The binder covers a mostly helical surface of a bacterial reactive intermediate/imine deaminase, where small alanines lie among larger hydrophobic and polar side chains. It is a nanobody that meets this surface with both its framework and its three complementarity-determining regions (CDRs). All structures and binding effects described here are computed predictions rather than experimental findings.

Target sequence: MARPGSSGLARVILFLSGQIGNVPGTRQLADTGIAGQTRQALDNITAVLTSAGSSLDRAVKCTVFLADIKDYAAMNIVYATYFPKDPPARSMVAGSGLALGARVEIECLAVAGS

Starting binder sequence: QVQLVESGGGLVQPGGSLRLSCAASGFTISRRVMSWVRQAPGEGFEWVSSIYPDGSVYDGDSAKGRFTTSRDDAKNTLYLQMSNLQPEDTGVYYCATSDDEDGGDGGVSWGQGTQVTVSS

Here is the predicted structure of the unmutated complex.
């Protein structure tokens, strides 16, 4: 697709920074629990994508970082509600810690443009 | 091929008990993480509990001390025994399993749910 003369739209890939479940505009986690943090992280991603002219259903790859692998089942239940159809490709890694003591961090790539 | 069918919901008074069942077919429940999830009216989904293949059970905050998750491997059935039910426990209760336990694309198979209503 071409952009000159406003006759077409270019398709681009957005590379988002990883998002944790902080309250937007603050350094405070929205919830102490994994389910609430997962919800907020995905809401934060949605807000970033929307502001960039995209949406969660245009995500093509996400990576999930867990502080503890035992949180996987609870995280995944919430995560799945955000991708009811055609979920993006996903990698998942469990480690020893995340920013602000978060239990989850999610990083997505998405398509923007028409 | 994966099917999950919940049953055992109903109307109870505060302090009452219910036992939910989830009959599974198309896979062996002892080989997957099985979860109970609920959704109150107007709310998002709340994780209730999970049971892992090795039999370990992990409970969400709302379930600790009141709900017991178990399974019968011979019947391929997951159970949730709920006691001391309160109005805030009202909602639709689902059993669920990840399509890929090791992290795949995050797909989840859900049952249709069974309604639990706690009111006087």
């Amino acid at each position: 697709m071409a952009r000159p003369g406003s006759s077409g739209l270019a398709r681009v890939i957005l590379f988002l920074s990883g998002q944790i479940g902080n309250v937007p505009g603050t350094r405070q986690l929205a919830d102490t629990g994994i389910a609430g943090q997962t919800r907020q992280a995905l809401d934060n991603i949605t807000a970033v994508l929307t502001s960039a002219g995209s949406s969660l259903d245009r995500a093509v790859k996400c990576t999930v970082f867990l502080a503890d692998i035992k949180d996987y089942a609870a995280m995944n239940i919430v995560y799945a509600t955000y991708f009811p159809k055609d979920p993006p490709a996903r990698s998942m890694v469990a480690g020893s810690g995340l920013a602000l003591g978060a239990r989850v961090e999610i990083e997505c790539l998405a398509v923007a443009g028409s | 091929q994966v099917q999950l069918v919940e049953s055992g919901g109903g109307l109870v008074q505060p302090g009452g008990s219910l036992r939910l069942s989830c009959a599974a077919s198309g896979f062996t429940i002892s080989r997957r993480v099985m979860s109970w999830v609920r959704q109150a009216p107007g709310e998002g989904f709340e994780w209730v509990s999970s049971i892992y293949p090795d039999g370990s059970v992990y409970d969400g905050d709302s379930a600790k001390g009141r709900f017991t998750t178990s399974r019968d491997d011979a019947k391929n059935t997951l159970y949730l025994q709920m006691s001391n039910l309160q109005p805030e426990d009202t909602g639709v209760y689902y059993c669920a399993t990840s399509d890929d336990e090791d992290g795949g694309d995050g797909g989840v198979s859900w049952g249709q749910g069974t309604q639990v209503t706690v009111s006087s």

Residues are numbered sequentially along each chain, not by an antibody scheme. At the start, binder Ser35, Val37 and Trp110 gather around target Ile77, while CDR3 forms hydrogen bonds to target Tyr72, Asn76 and Arg90. Each candidate is made from, and compared with, the best design so far, called the incumbent.

The first candidate carries p.Gly107Ala, at a CDR3 glycine that only grazes target Asn76. Computed binding is essentially unchanged, and the starting design remains the incumbent. Alanine makes the same marginal contact, so its methyl group appears to be tolerated without adding much. Elsewhere, binder Trp47 gains packing against target Val78, and binder Asp105 loses its packing against target Pro87.

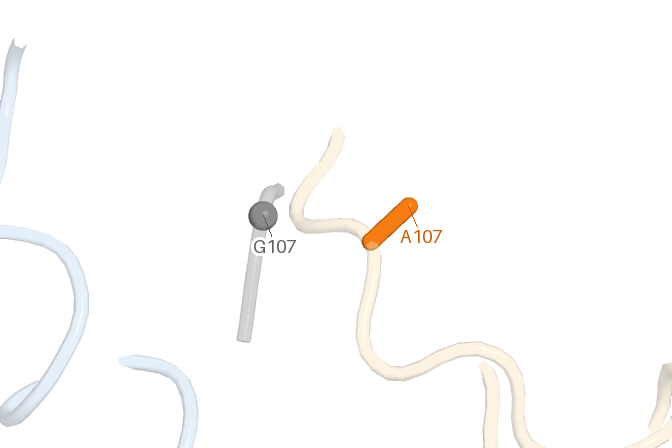
The p.Gly107Ala site, with the old residue gray and the new one orange; target residues, blue in the close-ups, are too distant to be drawn here. Only one of the repeated predictions is pictured each time, with dashes for its possible hydrogen bonds; the text counts only contacts that most of the models share.

In p.Ser50Asp/p.Asp102Gly, the CDR2 serine being replaced lightly touches target Ala73, and the CDR3 aspartate has no consistent partner. The candidate ranks higher and becomes the incumbent. The pose shifts, leaving Asp50 at the edge of target Ile34, Ala35 and Ala74, and Gly102 just within reach of target Tyr72 and Met92. Binder Ser98 now rests on target Ala73, and binder Asp100 gains packing and a hydrogen bond with target Tyr72, although binder Asp105 leaves target Pro87. This reseating may explain the gain, but neither substitution can be credited alone.

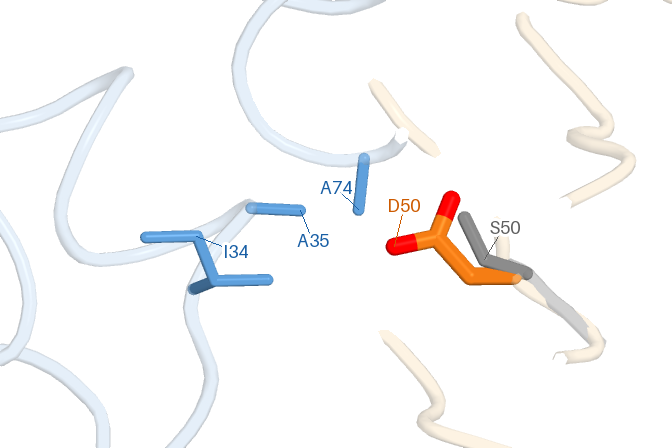
The p.Ser50Asp substitution beside target Ile34, Ala35 and Ala74, with the old binder laid onto the new pose.

The pair p.Thr97Gln/p.Asp100Met alters CDR3, where Thr97 brushes target Ile77 and Asp100 both packs and hydrogen-bonds with target Tyr72. Computed binding goes down sharply, and neither substitution is kept. No reliable pose emerges. Methionine cannot reproduce the aspartate's polar interactions, and the longer glutamine may crowd the loop's base, but their effects cannot be separated.

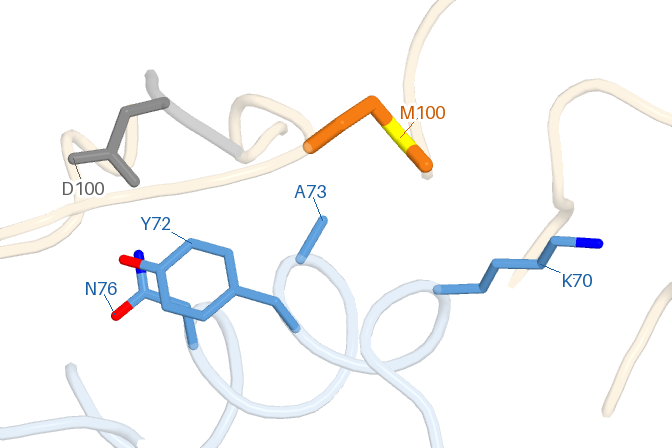
The p.Asp100Met substitution, laid onto the earlier pose, with target Lys70, Tyr72, Ala73 and Asn76.

In CDR1, p.Val33Tyr replaces a valine that lies against target Ala73 and Ala74. This candidate ranks far lower and is set aside. The binder can no longer be placed with confidence. Alanines let a partner come close to the helix backbone, so there is probably too little room for an aromatic ring.

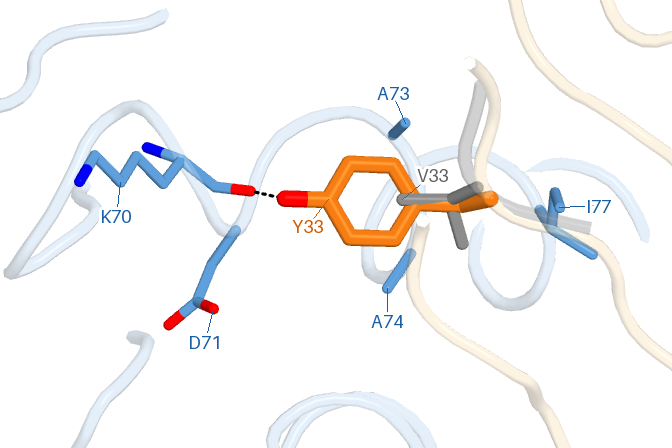
The p.Val33Tyr substitution with target Lys70, Asp71, Ala73, Ala74 and Ile77.

Nearby, p.Ser35Tyr changes a CDR1 serine that sits against target Ile77. The result is a large fall in computed binding, and the incumbent stands. The predicted arrangement is again uncertain. Because other binder residues also surround this isoleucine, a tyrosine may be unable to fit without pushing the surfaces apart.

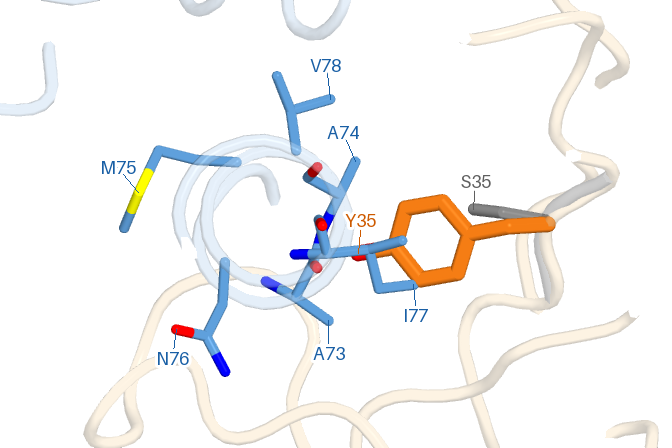
The p.Ser35Tyr substitution, laid onto the earlier pose, with target residues Ala73 through Val78.

The substitution p.Gly104Asp adds a charge at a CDR3 position that has no stable target contact in the incumbent. The two designs rank about level, so glycine stays. Asp104 hydrogen-bonds through its backbone to target Arg90, packs against target Ser91 and hydrogen-bonds to the backbone of target Met92. Further contacts form elsewhere, and the like charges of binder Asp61 and target Asp31 move apart. These apparent gains do not explain the unchanged rank; the cost of desolvating the aspartate or ordering the loop may offset them.

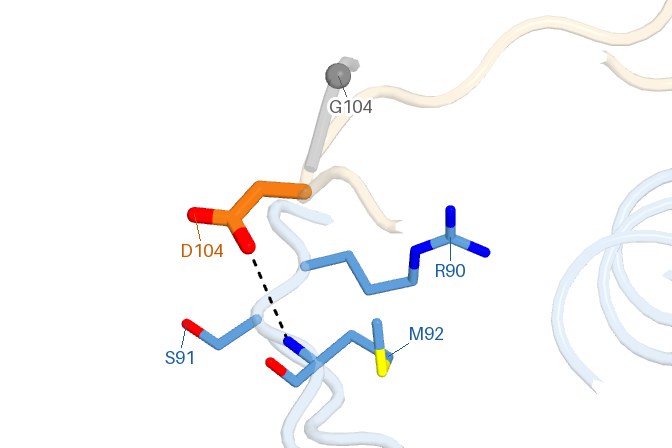
The p.Gly104Asp substitution with target Arg90, Ser91 and Met92, the old binder laid onto the new pose.

With p.Gly102Glu, a CDR3 glycine in faint contact with target Tyr72 and Met92 gives way to a long acidic side chain. Computed binding goes up, and the substitution is carried forward. Glu102 only skims target Ile69, Tyr72 and Met92, while binder Asp100 loses its hydrogen bond to target Tyr72. The contacts offer no clear reason for the improvement.

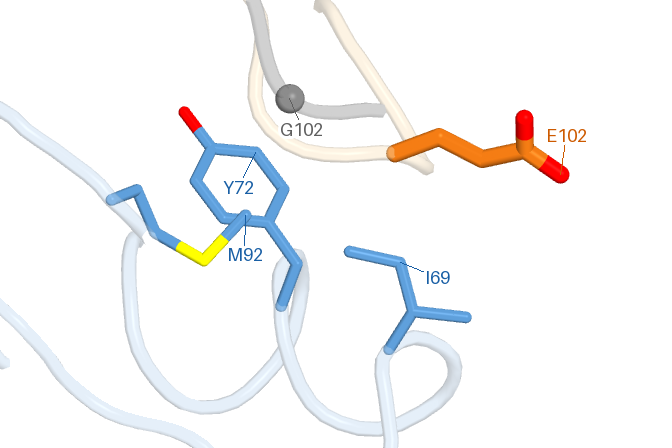
The p.Gly102Glu substitution with target Ile69, Tyr72 and Met92.

The adjacent glycine, changed in p.Gly103Thr, also lies at the fringe of target Tyr72 and Met92. The candidate ranks lower and is not retained. Thr103 finds no lasting partner, although binder Glu102 gains packing against target Tyr72 and a salt bridge with target Arg90, and binder Ser98 reaches target Ile77. A branched side chain may restrict a loop shape that glycine adopts easily.

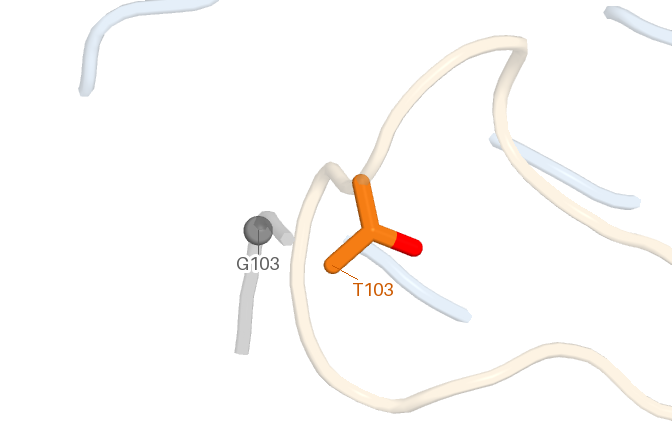
The p.Gly103Thr substitution, with the old binder laid onto the new pose and no target residue near enough to draw.

The same lightly engaged glycine is replaced in p.Gly103Leu. Here too computed binding goes down, leaving the incumbent in place. Leu103 makes a backbone hydrogen bond to target Arg90, binder Glu102 makes one to target Tyr72, and binder Ser98 and Asp105 pack against target Ile77 and Pro87, respectively. Since a polar and a hydrophobic replacement both lose despite added contacts, the backbone freedom of glycine is plausibly what matters.

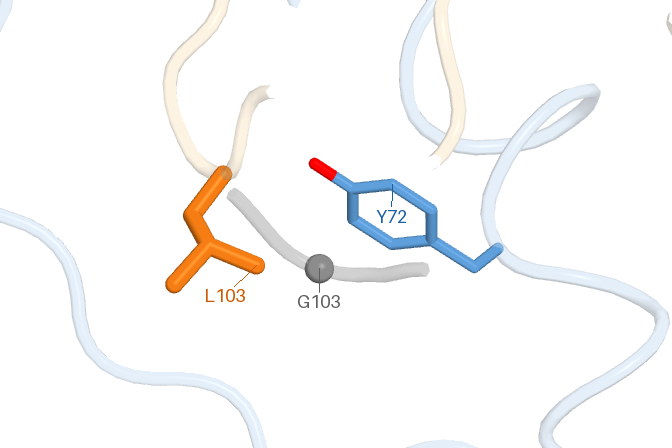
The p.Gly103Leu substitution near target Tyr72, with the old binder laid onto the new pose.

In p.Ser98Gly, the CDR3 serine being replaced rests on target Ala73 and hydrogen-bonds to target Asn76. This candidate ranks much lower, and serine is kept. Gly98 retains neither interaction and merely grazes target Ile77. Serine probably suits the site because it supplies a hydrogen bond with little bulk, and glycine may also loosen the loop.

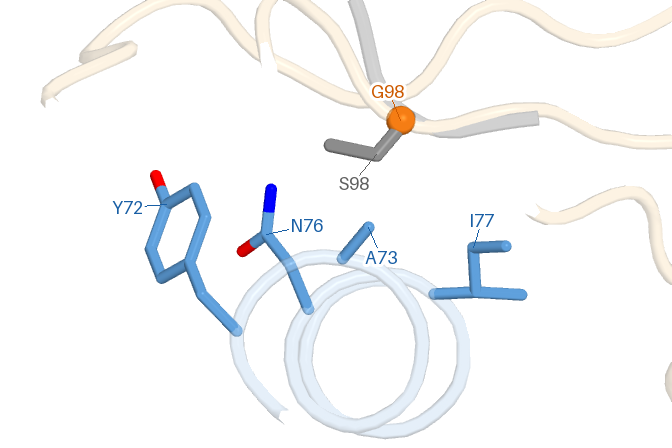
The p.Ser98Gly substitution with target Tyr72, Ala73, Asn76 and Ile77.

The candidate p.Gly107Leu returns to the CDR3 glycine that borders target Asn76. Computed binding drops steeply, and the substitution is discarded. There is no dependable pose to inspect. Taken with the neutral alanine result, this suggests room for a methyl group but not for a large branched side chain.

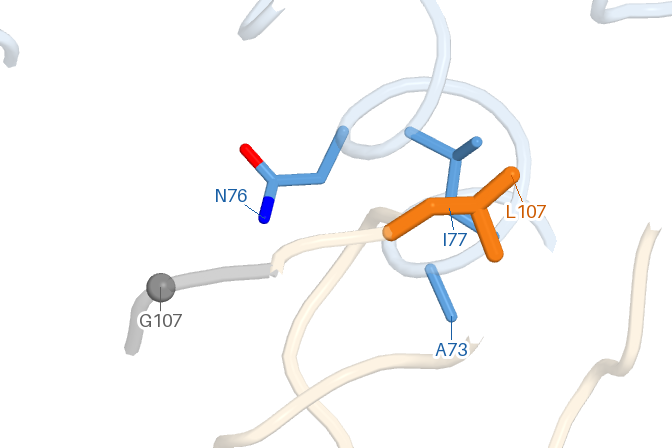
The p.Gly107Leu substitution, laid onto the earlier pose, with target Ala73, Asn76 and Ile77.

Next, p.Asp100Trp replaces a CDR3 aspartate that by now has only slight contact with target Tyr72 and Ala73. It ranks far below the incumbent, which is retained. Trp100 does pack against target Ile69 and Tyr72, but binder Val108 loses its packing against target Asn76. The bulky ring may disturb the seating of CDR3. A preference for a small polar residue would also fit the earlier methionine candidate, although that carried a second substitution.

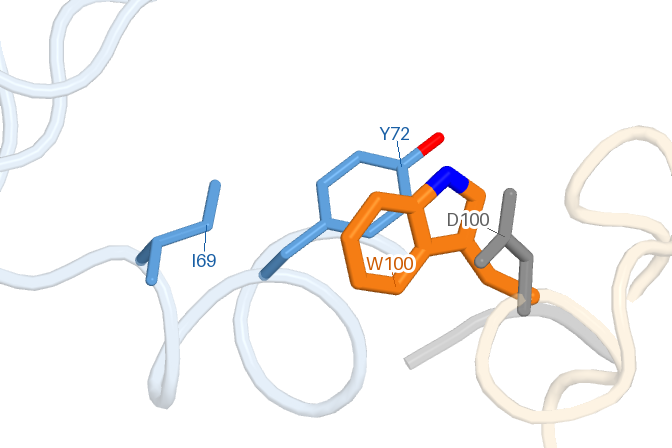
The p.Asp100Trp substitution with target Ile69 and Tyr72.

Two CDR3 residues grow in p.Ala96Val/p.Ser98Glu: Ala96, which just reaches target Ile77, and Ser98, which engages target Ala73 and Asn76. Computed binding goes down by a wide margin, and both substitutions are dropped. The complex cannot be modelled with confidence. Crowding against the helix or burial of the new charge could be responsible, but neither substitution is isolated.

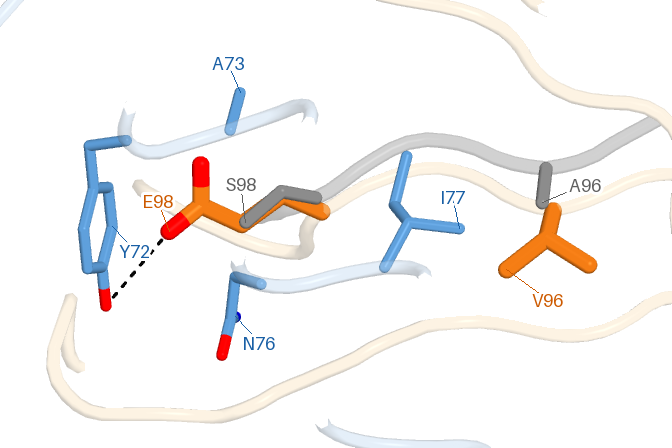
The p.Ala96Val/p.Ser98Glu substitutions with target Tyr72, Ala73, Asn76 and Ile77.

The combination p.Val33Trp/p.Gly104Glu changes the CDR1 valine lying on target Ala73 and Ala74, and a CDR3 glycine whose backbone now hydrogen-bonds to target Tyr72. It ranks far lower and is not adopted. No trustworthy pose is found. Tryptophan is the likelier cause, given the loss with tyrosine at binder position 33 and the earlier tolerance of aspartate at 104, though glutamate may contribute.

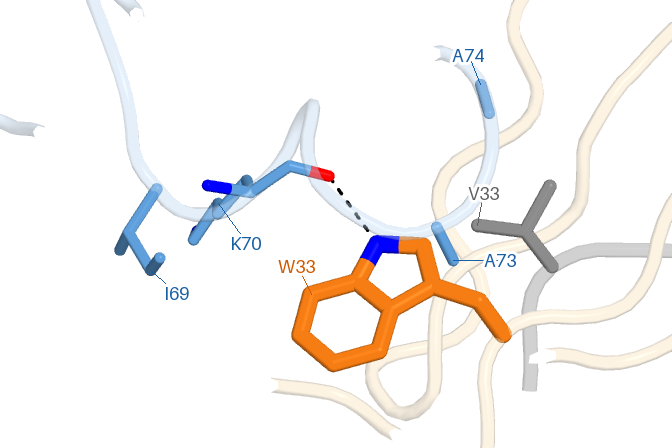
The p.Val33Trp substitution with target Ile69, Lys70, Ala73 and Ala74.

In CDR2, p.Asp50Leu exchanges the aspartate that lightly touches target Ile34, Ala35 and Ala74. Computed binding goes up, making this the new incumbent. Leu50 packs against target Ala35, Ala74 and Ile77. In the framework, binder Asp61 gains a salt bridge with target Arg39, and binder Trp110 settles onto target Ala80. Leucine probably fills a nonpolar patch whose side chains offer a carboxylate no compensation for shedding water.

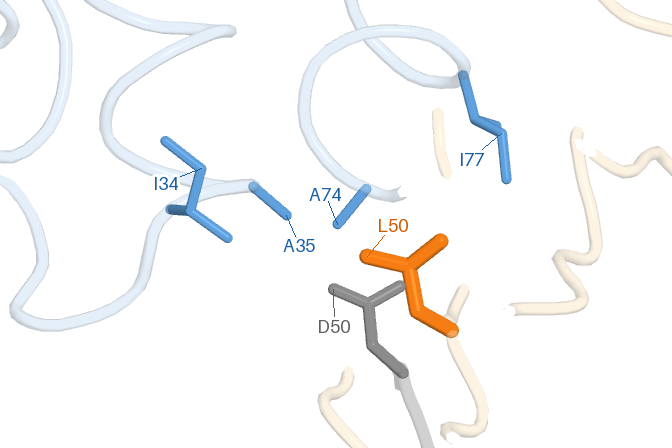
The p.Asp50Leu substitution with target Ile34, Ala35, Ala74 and Ile77.

The substitution p.Leu50Ser restores the starting residue in place of the leucine spanning target Ala35, Ala74 and Ile77. The candidate ranks much lower, so leucine stays. Ser50 keeps only a glancing contact with target Ala35, and binder Val108 and Trp110 lose their packing against target Ile77 and Ala80, respectively. A new salt bridge from binder Lys64 to target Asp31 and a backbone hydrogen bond from binder Gly107 to target Asn76 do not compensate. Leucine's advantage therefore seems to come from hydrophobic packing rather than simply from removing a charge.

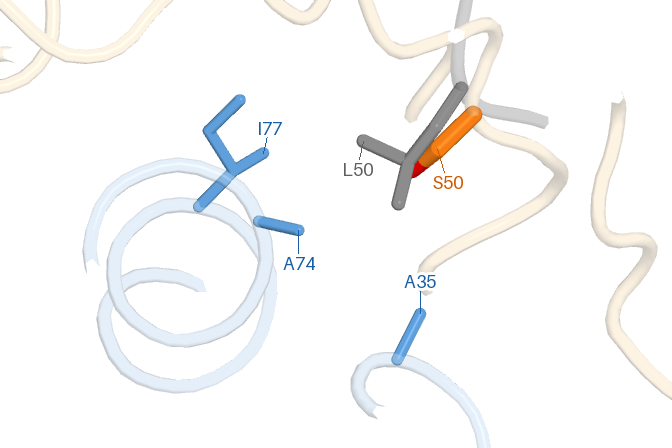
The p.Leu50Ser substitution with target Ala35, Ala74 and Ile77.

The best design overall differs from the start by p.Ser50Leu/p.Asp102Glu. It ranks far higher than the starting nanobody, and its interface is predicted with confidence.

Final binder sequence: QVQLVESGGGLVQPGGSLRLSCAASGFTISRRVMSWVRQAPGEGFEWVSLIYPDGSVYDGDSAKGRFTTSRDDAKNTLYLQMSNLQPEDTGVYYCATSDDEEGGDGGVSWGQGTQVTVSS

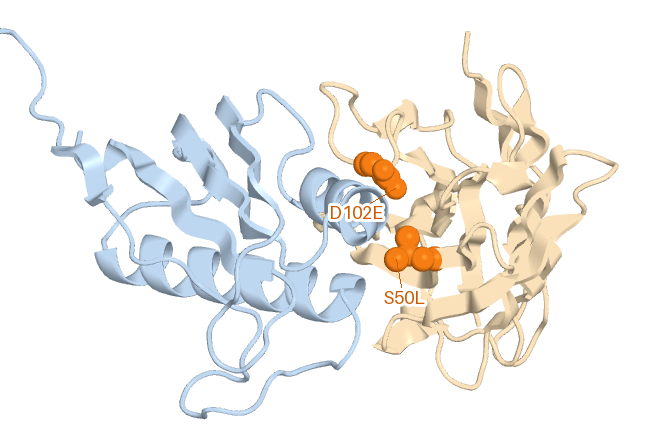
The final complex, with the target pale blue, the binder pale orange and the side chains that differ from the start as orange spheres.

The predictions favor a close, largely hydrophobic fit around target Ile77 and the neighboring alanines, supplied by compact binder Val33 and Ser35, aliphatic Leu50 and Val108, and aromatic Tyr52. The framework extends this surface: binder Trp47 covers target Ala35, Gly36, Arg39 and Val78, while binder Val37, Phe45 and Trp110 meet target Thr81. The modelled polar anchors join binder Ser98 to target Asn76, binder Asp61 to target Arg39, and the backbone of binder Gly106 to target Tyr72.

Within CDR3, the favored residues are serine at 98, aspartate at 100, glutamate at 102 and glycine at 103. The predictions argue against aromatic bulk at binder positions 33, 35 and 100, a large side chain at 107, and a small polar or acidic residue at 50. Extra loop contacts alone do not reliably raise computed binding; the clearest preference is for filling the nonpolar patch opposite binder position 50 while keeping the close-fitting residues small.